# Mutating a minibinder against a chagasin domain protein

The target is a proteinase inhibitor I42 chagasin domain-containing protein from an Acidobacteriota bacterium.

Target sequence: MTSLSPTAPSNTLAPQATGTTTPTTTVAPAPTHAVGPDVPAGLTPATRTIAGSVGPLASYPAPCYVGLYACERYRFTLQREGAVEVTLSWQGGPRAMLIQLYRAGAGLVHEDVAPRDGAPTITFRRTGLEPMEYELRVVNWEPDTTHAFTMTLTTWQ

Starting minibinder: MTVDAVYAPERDQLYVEVDNESPTEEITGLIIRDEDNPDAEYPVPIPPDEIASIPVPPDFKDAERLEVTVHYEDDERTVDLPVTEMPPR

Here is the predicted structure of the unmutated complex.
Amino acid sequence: MTSLSPTAPSNTLAPQATGTTTPTTTVAPAPTHAVGPDVPAGLTPATRTIAGSVGPLASYPAPCYVGLYACERYRFTLQREGAVEVTLSWQGGPRAMLIQLYRAGAGLVHEDVAPRDGAPTITFRRTGLEPMEYELRVVNWEPDTTHAFTMTLTTWQ
Amino acid sequence: MTVDAVYAPERDQLYVEVDNESPTEEITGLIIRDEDNPDAEYPVPIPPDEIASIPVPPDFKDAERLEVTVHYEDDERTVDLPVTEMPPR
């Protein structure tokens, strides 16, 4: 049975009529980074894309992270148990921004950072989320700068 | 109201953040509790729609959870919350 494994490159593409040992003529678009558990079947997705920027800390009267960092906040509501996937990309180094997901009026659900030697992007997925209001916090980890970002938010419910 | 407890390793400091989400009521103070330490009392007012960050005494820095009681003039609310650790840059 020829099936593609999502975790390891143990299978090659369908047989090719190429010569020697390791021709690489096909770009594999598979992500090497696992973003979270699979979304249960039968849920309806909705996607938003948000472009913005987070400025320097001094410009924010209500900063994040116990007052240490500027942030932009984005709320969404799940009407029933569901899931979310977030992709955040920004201008600057990989540690210039981070992302948090909060339950409004409750507490931190998820926090994520890019690796120091990676791209300035974060992707994460959470499933089994209770039906409530959530808040994404796009955090500027460099207090004296401004960073532009693009965020894609997909919810399932 | 929203309450967070965050340990910032680069500052070696535990903070409690309280967001007074009431448009009208002032928080008159708070008490921070842990299983192993005497209560820390903060009679510091937090006006409506304001956020305060409170440095917690170092005796609490090993706590995994905190109990925070927030006082209003005629009410109080208690939350039990985990301490989260700020990632290193």

All structures and binding effects described here are computed, so however plausible, they remain unmeasured predictions.

## Tyr15 to Phe and Pro87 to Arg

The first variant changes binder Tyr15 to Phe and Pro87 to Arg, and comes out far behind the starting design in the prediction. Tyr15, on the second strand, rests against target Val66, while Pro87, in the C-terminal tail, lies against target Glu111 and Trp141. The variant has no reliable placement on the target. Either the missing hydroxyl or the long, charged replacement for proline could be responsible. The starting sequence remains the working design.

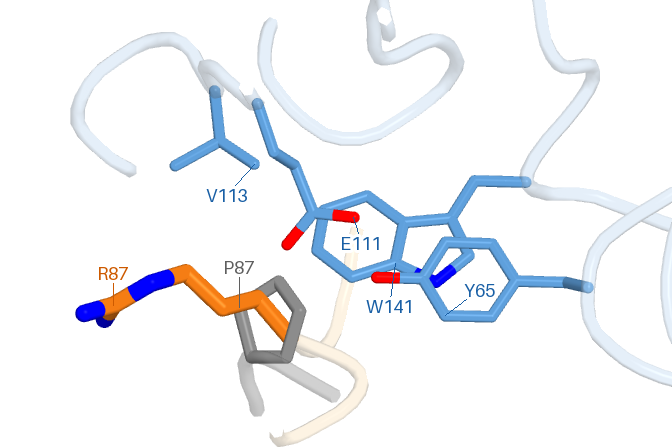
Pro87 to Arg, overlaid on the earlier pose, with the old side chain gray, the new one orange, and target Tyr65, Glu111, Val113 and Trp141 blue. These views use one predicted model apiece and draw its polar contacts as dashes; the discussion ignores those that don't recur across predictions.

## Glu85 to Arg

Changing binder Glu85 to Arg is predicted to be deleterious. This tail residue has no consistent contact with the target, yet reversing its charge leaves the binding pose uncertain. The contacts do not explain why, and Glu85 stays.

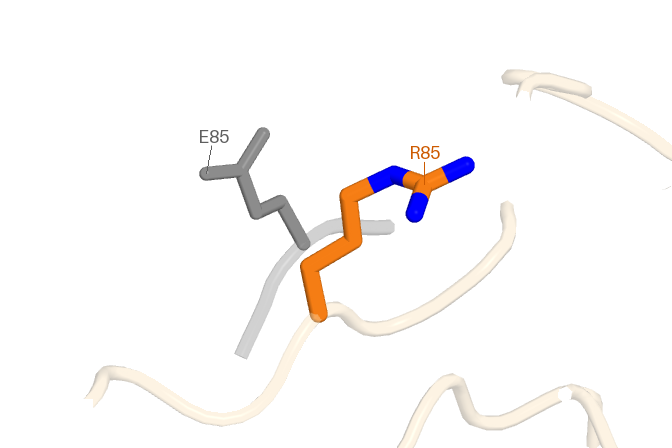
Glu85 to Arg, with no target residue near enough to show.

## Tyr15 to Lys

With binder Tyr15 changed to Lys, the variant is inferior by the score. The tyrosine packs against Val66 in a largely hydrophobic target loop, and the lysine variant finds no dependable pose. A flexible, charged side chain is probably a poor substitute for a ring here, so Tyr15 is kept.

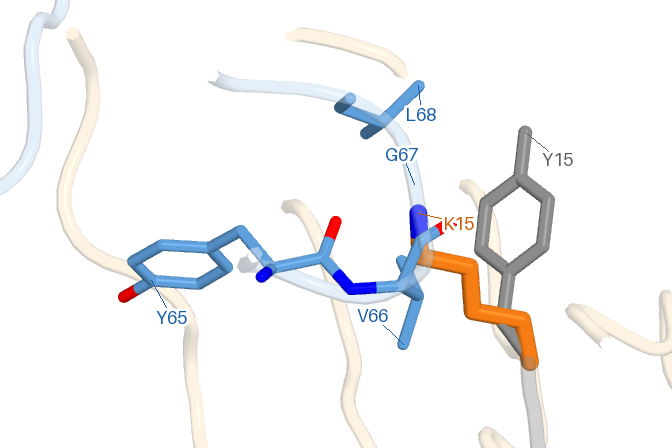
Tyr15 to Lys, overlaid on the earlier pose beside target Tyr65, Val66, Gly67 and Leu68.

## Thr84 to Ile

The calculation disfavors mutating binder Thr84 to Ile. The threonine sits in the tail without a lasting target contact, and with isoleucine the complex cannot be modelled with confidence. No lost interaction accounts for this, and the mutation is dropped.

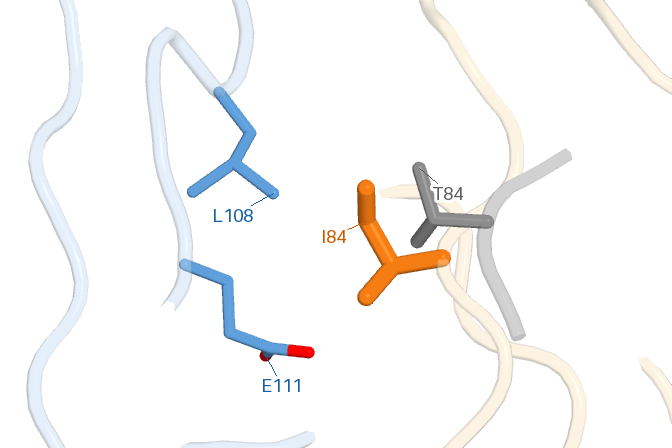
Thr84 to Ile, with target Leu108 and Glu111.

## Pro87 to Gln

Binder Pro87 to Gln comes out behind in the prediction. Proline's ring lies against target Glu111 and Trp141, whereas the glutamine variant has no well-defined position on the target. Proline may matter both as a compact packing surface and as a restraint on the tail's backbone. It stays in place.

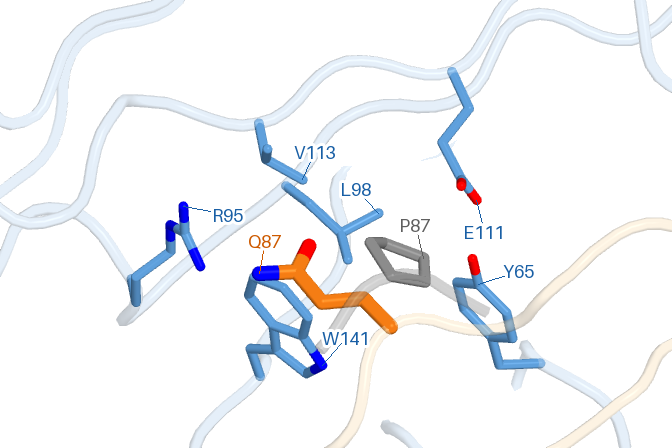
Pro87 to Gln, overlaid on the earlier pose among target Tyr65, Arg95, Leu98, Glu111, Val113 and Trp141.

## Arg89 to Met

Replacing the binder's last residue, Arg89, with Met is strongly disfavored by the calculation. The arginine packs on target Trp141, hydrogen bonds to that residue's backbone and forms a salt bridge with Glu142. Its own backbone bonds to target Arg95 and Arg116. Methionine offers length without the charge or side-chain hydrogen bond donors, which may be why no credible pose emerges. Arg89 is retained.

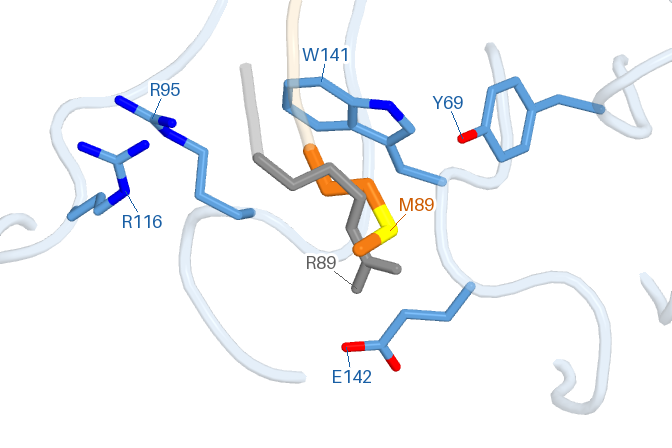
Arg89 to Met, overlaid on the earlier pose with target Tyr69, Arg95, Arg116, Trp141 and Glu142.

## Arg11 to Val

Binder Arg11 to Val is predicted to be deleterious. From its loop, the arginine reaches over to pack on target Leu68, and the valine variant cannot be placed reliably. Valine might seem a natural partner for leucine, but it may be too short to reach. The working design is unchanged.

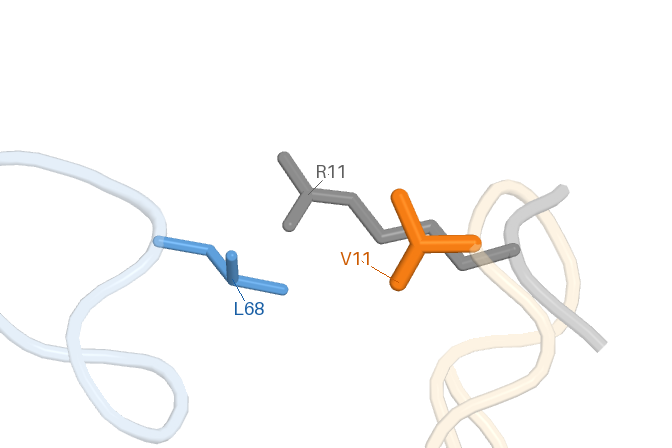
Arg11 to Val beside target Leu68.

## Asp4 to Phe

Swapping binder Asp4 for Phe gives a variant that is inferior by the score. On the first strand, the aspartate both touches and hydrogen bonds to target Tyr102. Phenylalanine is bulkier and cannot make that side-chain bond, and either difference could explain why the pose becomes doubtful. Asp4 remains.

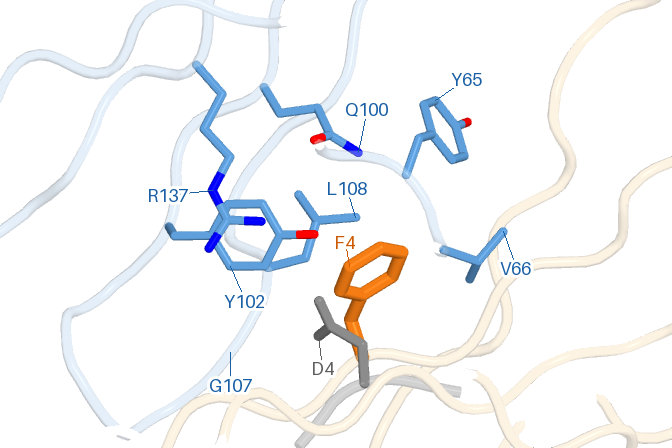
Asp4 to Phe, with target Tyr65, Val66, Gln100, Tyr102, Gly107, Leu108 and Arg137.

## Val6 to Met

When binder Val6 becomes Met, the variant comes out behind in the prediction. Valine, also on the first strand, nestles against target Tyr65 and Val66, while methionine yields no trustworthy arrangement. Both are hydrophobic, so shape is the likelier issue: valine is compact and well suited to a strand. It is kept.

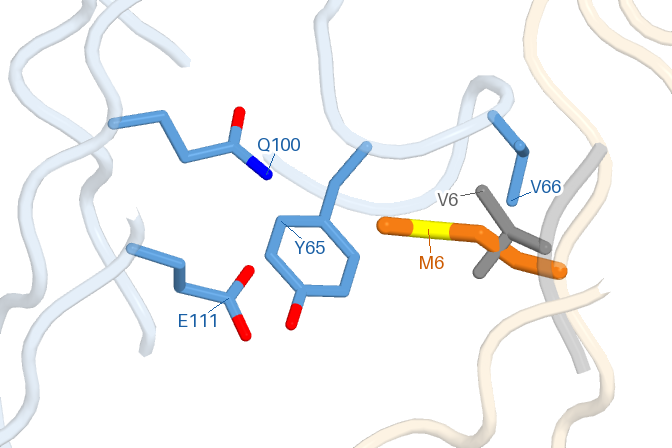
Val6 to Met near target Tyr65, Val66, Gln100 and Glu111.

## Pro88 to Val

Binder Pro88 to Val is favored by the calculation. The proline's backbone hydrogen bonds to target Arg95, and the valine's backbone bonds to both Arg95 and Arg116. Meanwhile, binder Arg89 loses its backbone bond to Arg95. Removing the ring plausibly lets the tail present its backbone more comfortably to the two target arginines. Val88 joins the working design.

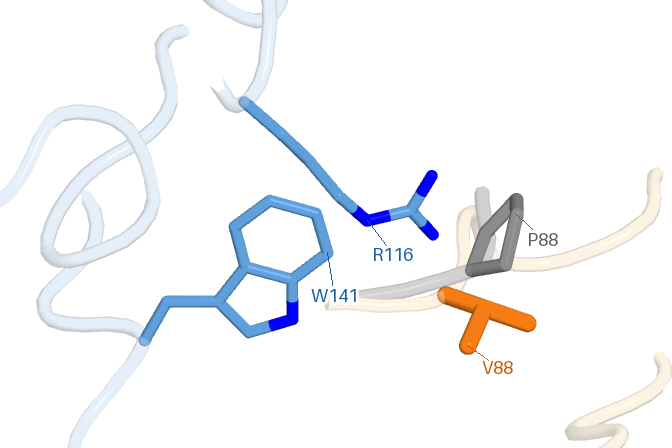
Pro88 to Val, with target Arg116 and Trp141.

## Arg11 to Ser and Pro87 to Val

Together, binder Arg11 to Ser and Pro87 to Val are far inferior by the score. In the working design, Arg11 leans on target Leu68, and Pro87 fits against Glu111, Val113 and Trp141. The variant has no convincing pose. Both positions have already resisted a single substitution, so the loss cannot be assigned to one, and neither mutation is kept.

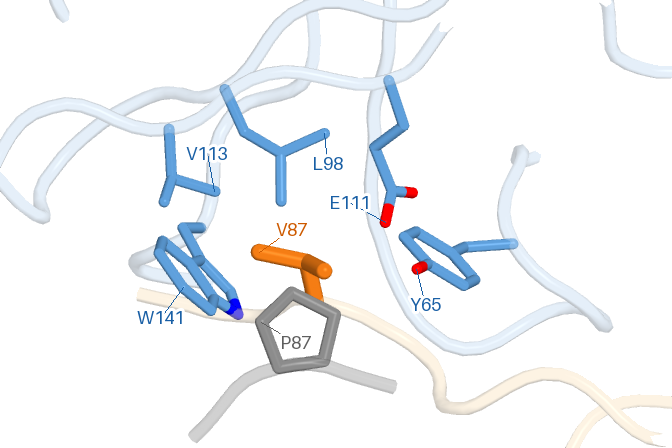
Pro87 to Val, overlaid on the earlier pose with target Tyr65, Leu98, Glu111, Val113 and Trp141.

## Ile51 to Val

Trimming binder Ile51 to Val is disfavored by the calculation. On the fifth strand, isoleucine only grazes target Arg73, and valine instead brushes Ser3. In the tail, binder Arg89 gains packing on target Arg95 but loses its salt bridge with Glu142. That loss may contribute, though the contacts do not show how it follows from so small a change. Ile51 stays.

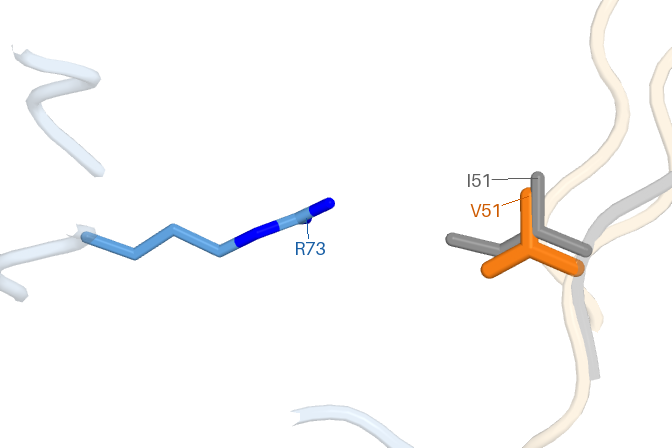
Ile51 to Val beside target Arg73.

## Arg89 to Ser

Binder Arg89 to Ser is predicted to be strongly deleterious. The arginine engages target Arg116, Trp141 and Glu142, and with serine the binder's placement is unresolved. Such a short, neutral side chain can neither cover the tryptophan nor pair its charge with the glutamate. As with methionine, the result suggests that this site wants both reach and polar groups, and Arg89 remains.

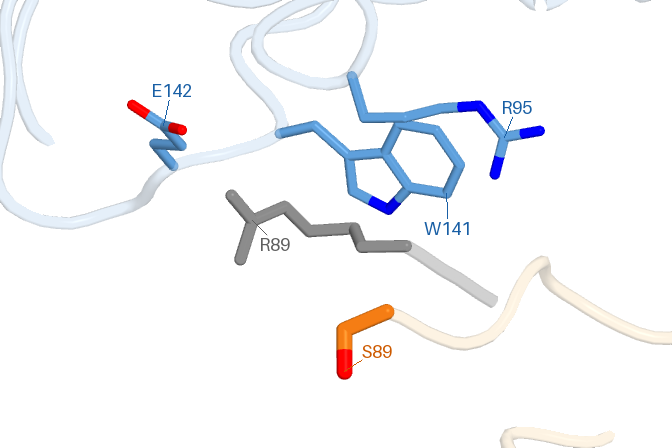
Arg89 to Ser, overlaid on the earlier pose with target Arg95, Trp141 and Glu142.

## Arg11 to Gln and Glu21 to Phe

The variant combining binder Arg11 to Gln and Glu21 to Phe comes out ahead in the prediction. Gln11 keeps only a light touch on target Leu68, where arginine packed. In another loop, Glu21 had hydrogen bonded to the backbone of target Gly105, whereas Phe21 lies against Arg75, Ala104, Glu133 and Glu135. An aromatic ring can rest on the carbon stems of charged residues without adding another negative charge.

The binder also shifts, bringing its N-terminus into play. Binder Met1 and Val3 form backbone-to-backbone hydrogen bonds with target Gly105 and Ala106, respectively, much as neighboring strands do, and Thr2 packs on target Tyr102. Neither mutation is tested alone, so the credit belongs to the pair. Both enter the working design.

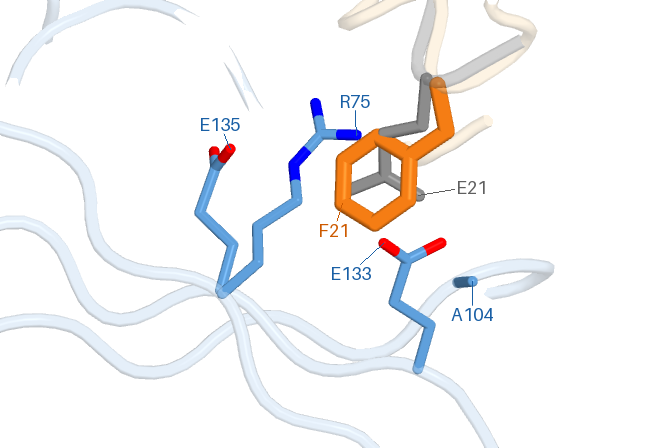
Glu21 to Phe, with the old binder overlaid on the new pose near target Arg75, Ala104, Glu133 and Glu135.

## Arg89 to Gln

Binder Arg89 to Gln is inferior by the score. Although the pose moves, glutamine preserves the hydrogen bonds to target Arg95, Arg116 and Trp141, along with the packing on Trp141. What disappears is the packing and salt bridge with Glu142. A fairly long polar residue thus seems able to do part of the job, while arginine's charge and extra length add something more. Arg89 is kept.

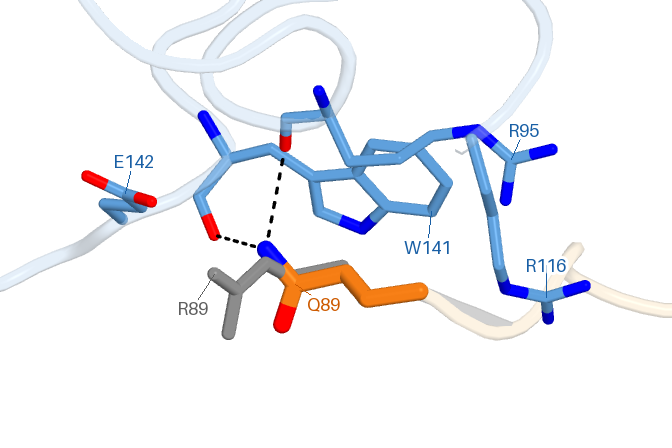
Arg89 to Gln among target Arg95, Arg116, Trp141 and Glu142.

## Asp19 to Thr

Mutating binder Asp19 to Thr is predicted to be strongly beneficial. On the second strand, the aspartate forms salt bridges with target Arg73, Arg75 and Arg137, but also sits close to the negatively charged Glu135. Threonine gives up those bridges and simply hydrogen bonds to Arg137. Relief of the repulsion may help, as may threonine's preference for strands.

The pose adjusts as well. Binder Thr2 gains packing on target Ala106 and Gly107, and Asp4 moves from Tyr102 onto Gly107, while binder Val6 leaves target Tyr65. Salt bridges, it appears, need not be worth keeping when a like charge lies beside them. Thr19 is carried forward.

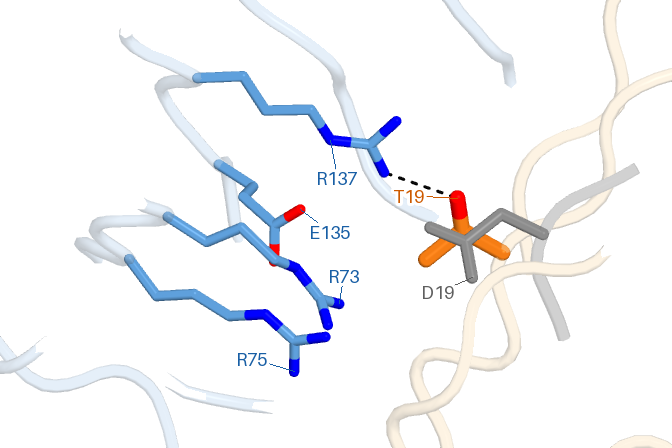
Asp19 to Thr, with target Arg73, Arg75, Glu135 and Arg137.

## Glu50 to Asp and Ala52 to Asp

Binder Glu50 to Asp with Ala52 to Asp is predicted to be roughly neutral. On the fifth strand, Glu50 packs on target Ser10, while the shorter Asp50 only skims Ala62 and Arg73. Position 52 makes no persistent contact as either residue. Binder Glu17 gains packing on target Tyr65, but Ser53 loses its hydrogen bond to the backbone of Val66. These small changes may offset one another, and neither mutation is adopted.

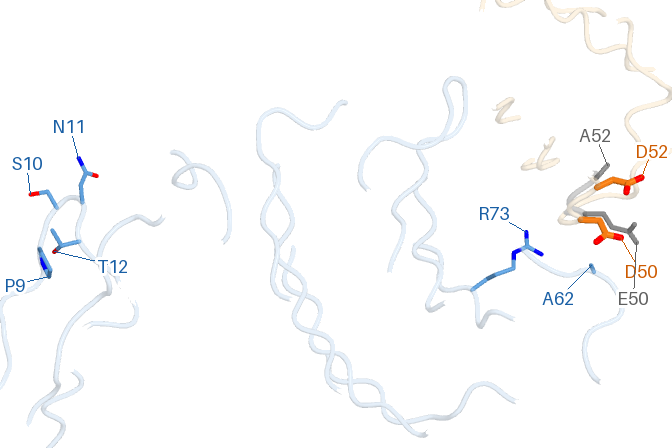
Glu50 to Asp and Ala52 to Asp, with target Pro9, Ser10, Asn11, Thr12, Ala62 and Arg73.

## The resulting design

The best design carries Arg11 to Gln, Asp19 to Thr, Glu21 to Phe and Pro88 to Val. It comes out far ahead of the starting design in the prediction, and its interface is modelled with confidence.

Final sequence: MTVDAVYAPEQDQLYVEVTNFSPTEEITGLIIRDEDNPDAEYPVPIPPDEIASIPVPPDFKDAERLEVTVHYEDDERTVDLPVTEMPVR

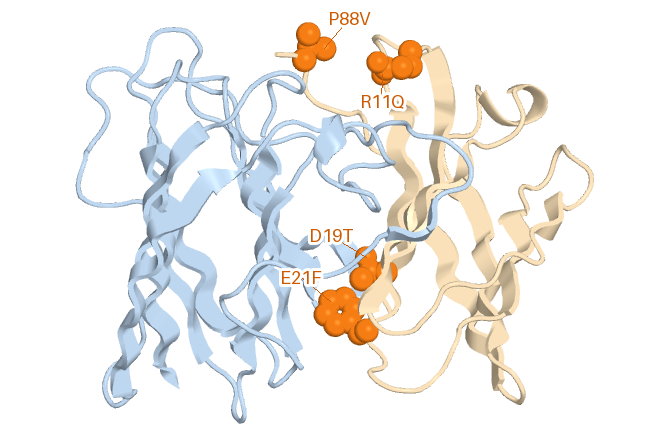
The whole final complex, with the target pale blue, the binder pale orange and the mutated side chains as orange spheres.

## What this target wants

At the target loop holding Tyr65, Val66 and Leu68, the predictions favor keeping binder Tyr15 on Val66, with Glu17 and Ser53 bonding to the loop's backbone and Met86 packing alongside. Position 11 accommodates the longer polar residues Arg and Gln near Leu68. Nearby, the binder's N-terminal backbone pairs with target Gly105 and Ala106, and Asp4 bonds to the backbone of Leu108.

On the target's charged strands, the calculation prefers a small, neutral hydrogen bonder, Thr19, facing Arg137. The aromatic Phe21, favored together with Gln11, covers Arg75, Glu133 and Glu135. Acidic residues still have a place, since binder Glu17 pairs with target Arg137 and Asp49 with Arg73 and Arg75, even though Asp49 is also near Glu135.

In the binder's tail, the predictions favor Pro87 against target Trp141, Val88 offering its backbone to Arg95 and Arg116, and a long, positive Arg89 against Trp141 and Glu142, although that salt bridge is absent from the final model.

The predictions argue against an aspartate at binder position 19, a neutral residue at 89 and replacing Pro87. They also disfavor larger hydrophobic residues at 4 and 6, lysine at 15 and valine at 11 or 51. Even Thr84 and Glu85, which have no stable target contacts, are better left alone on this evidence.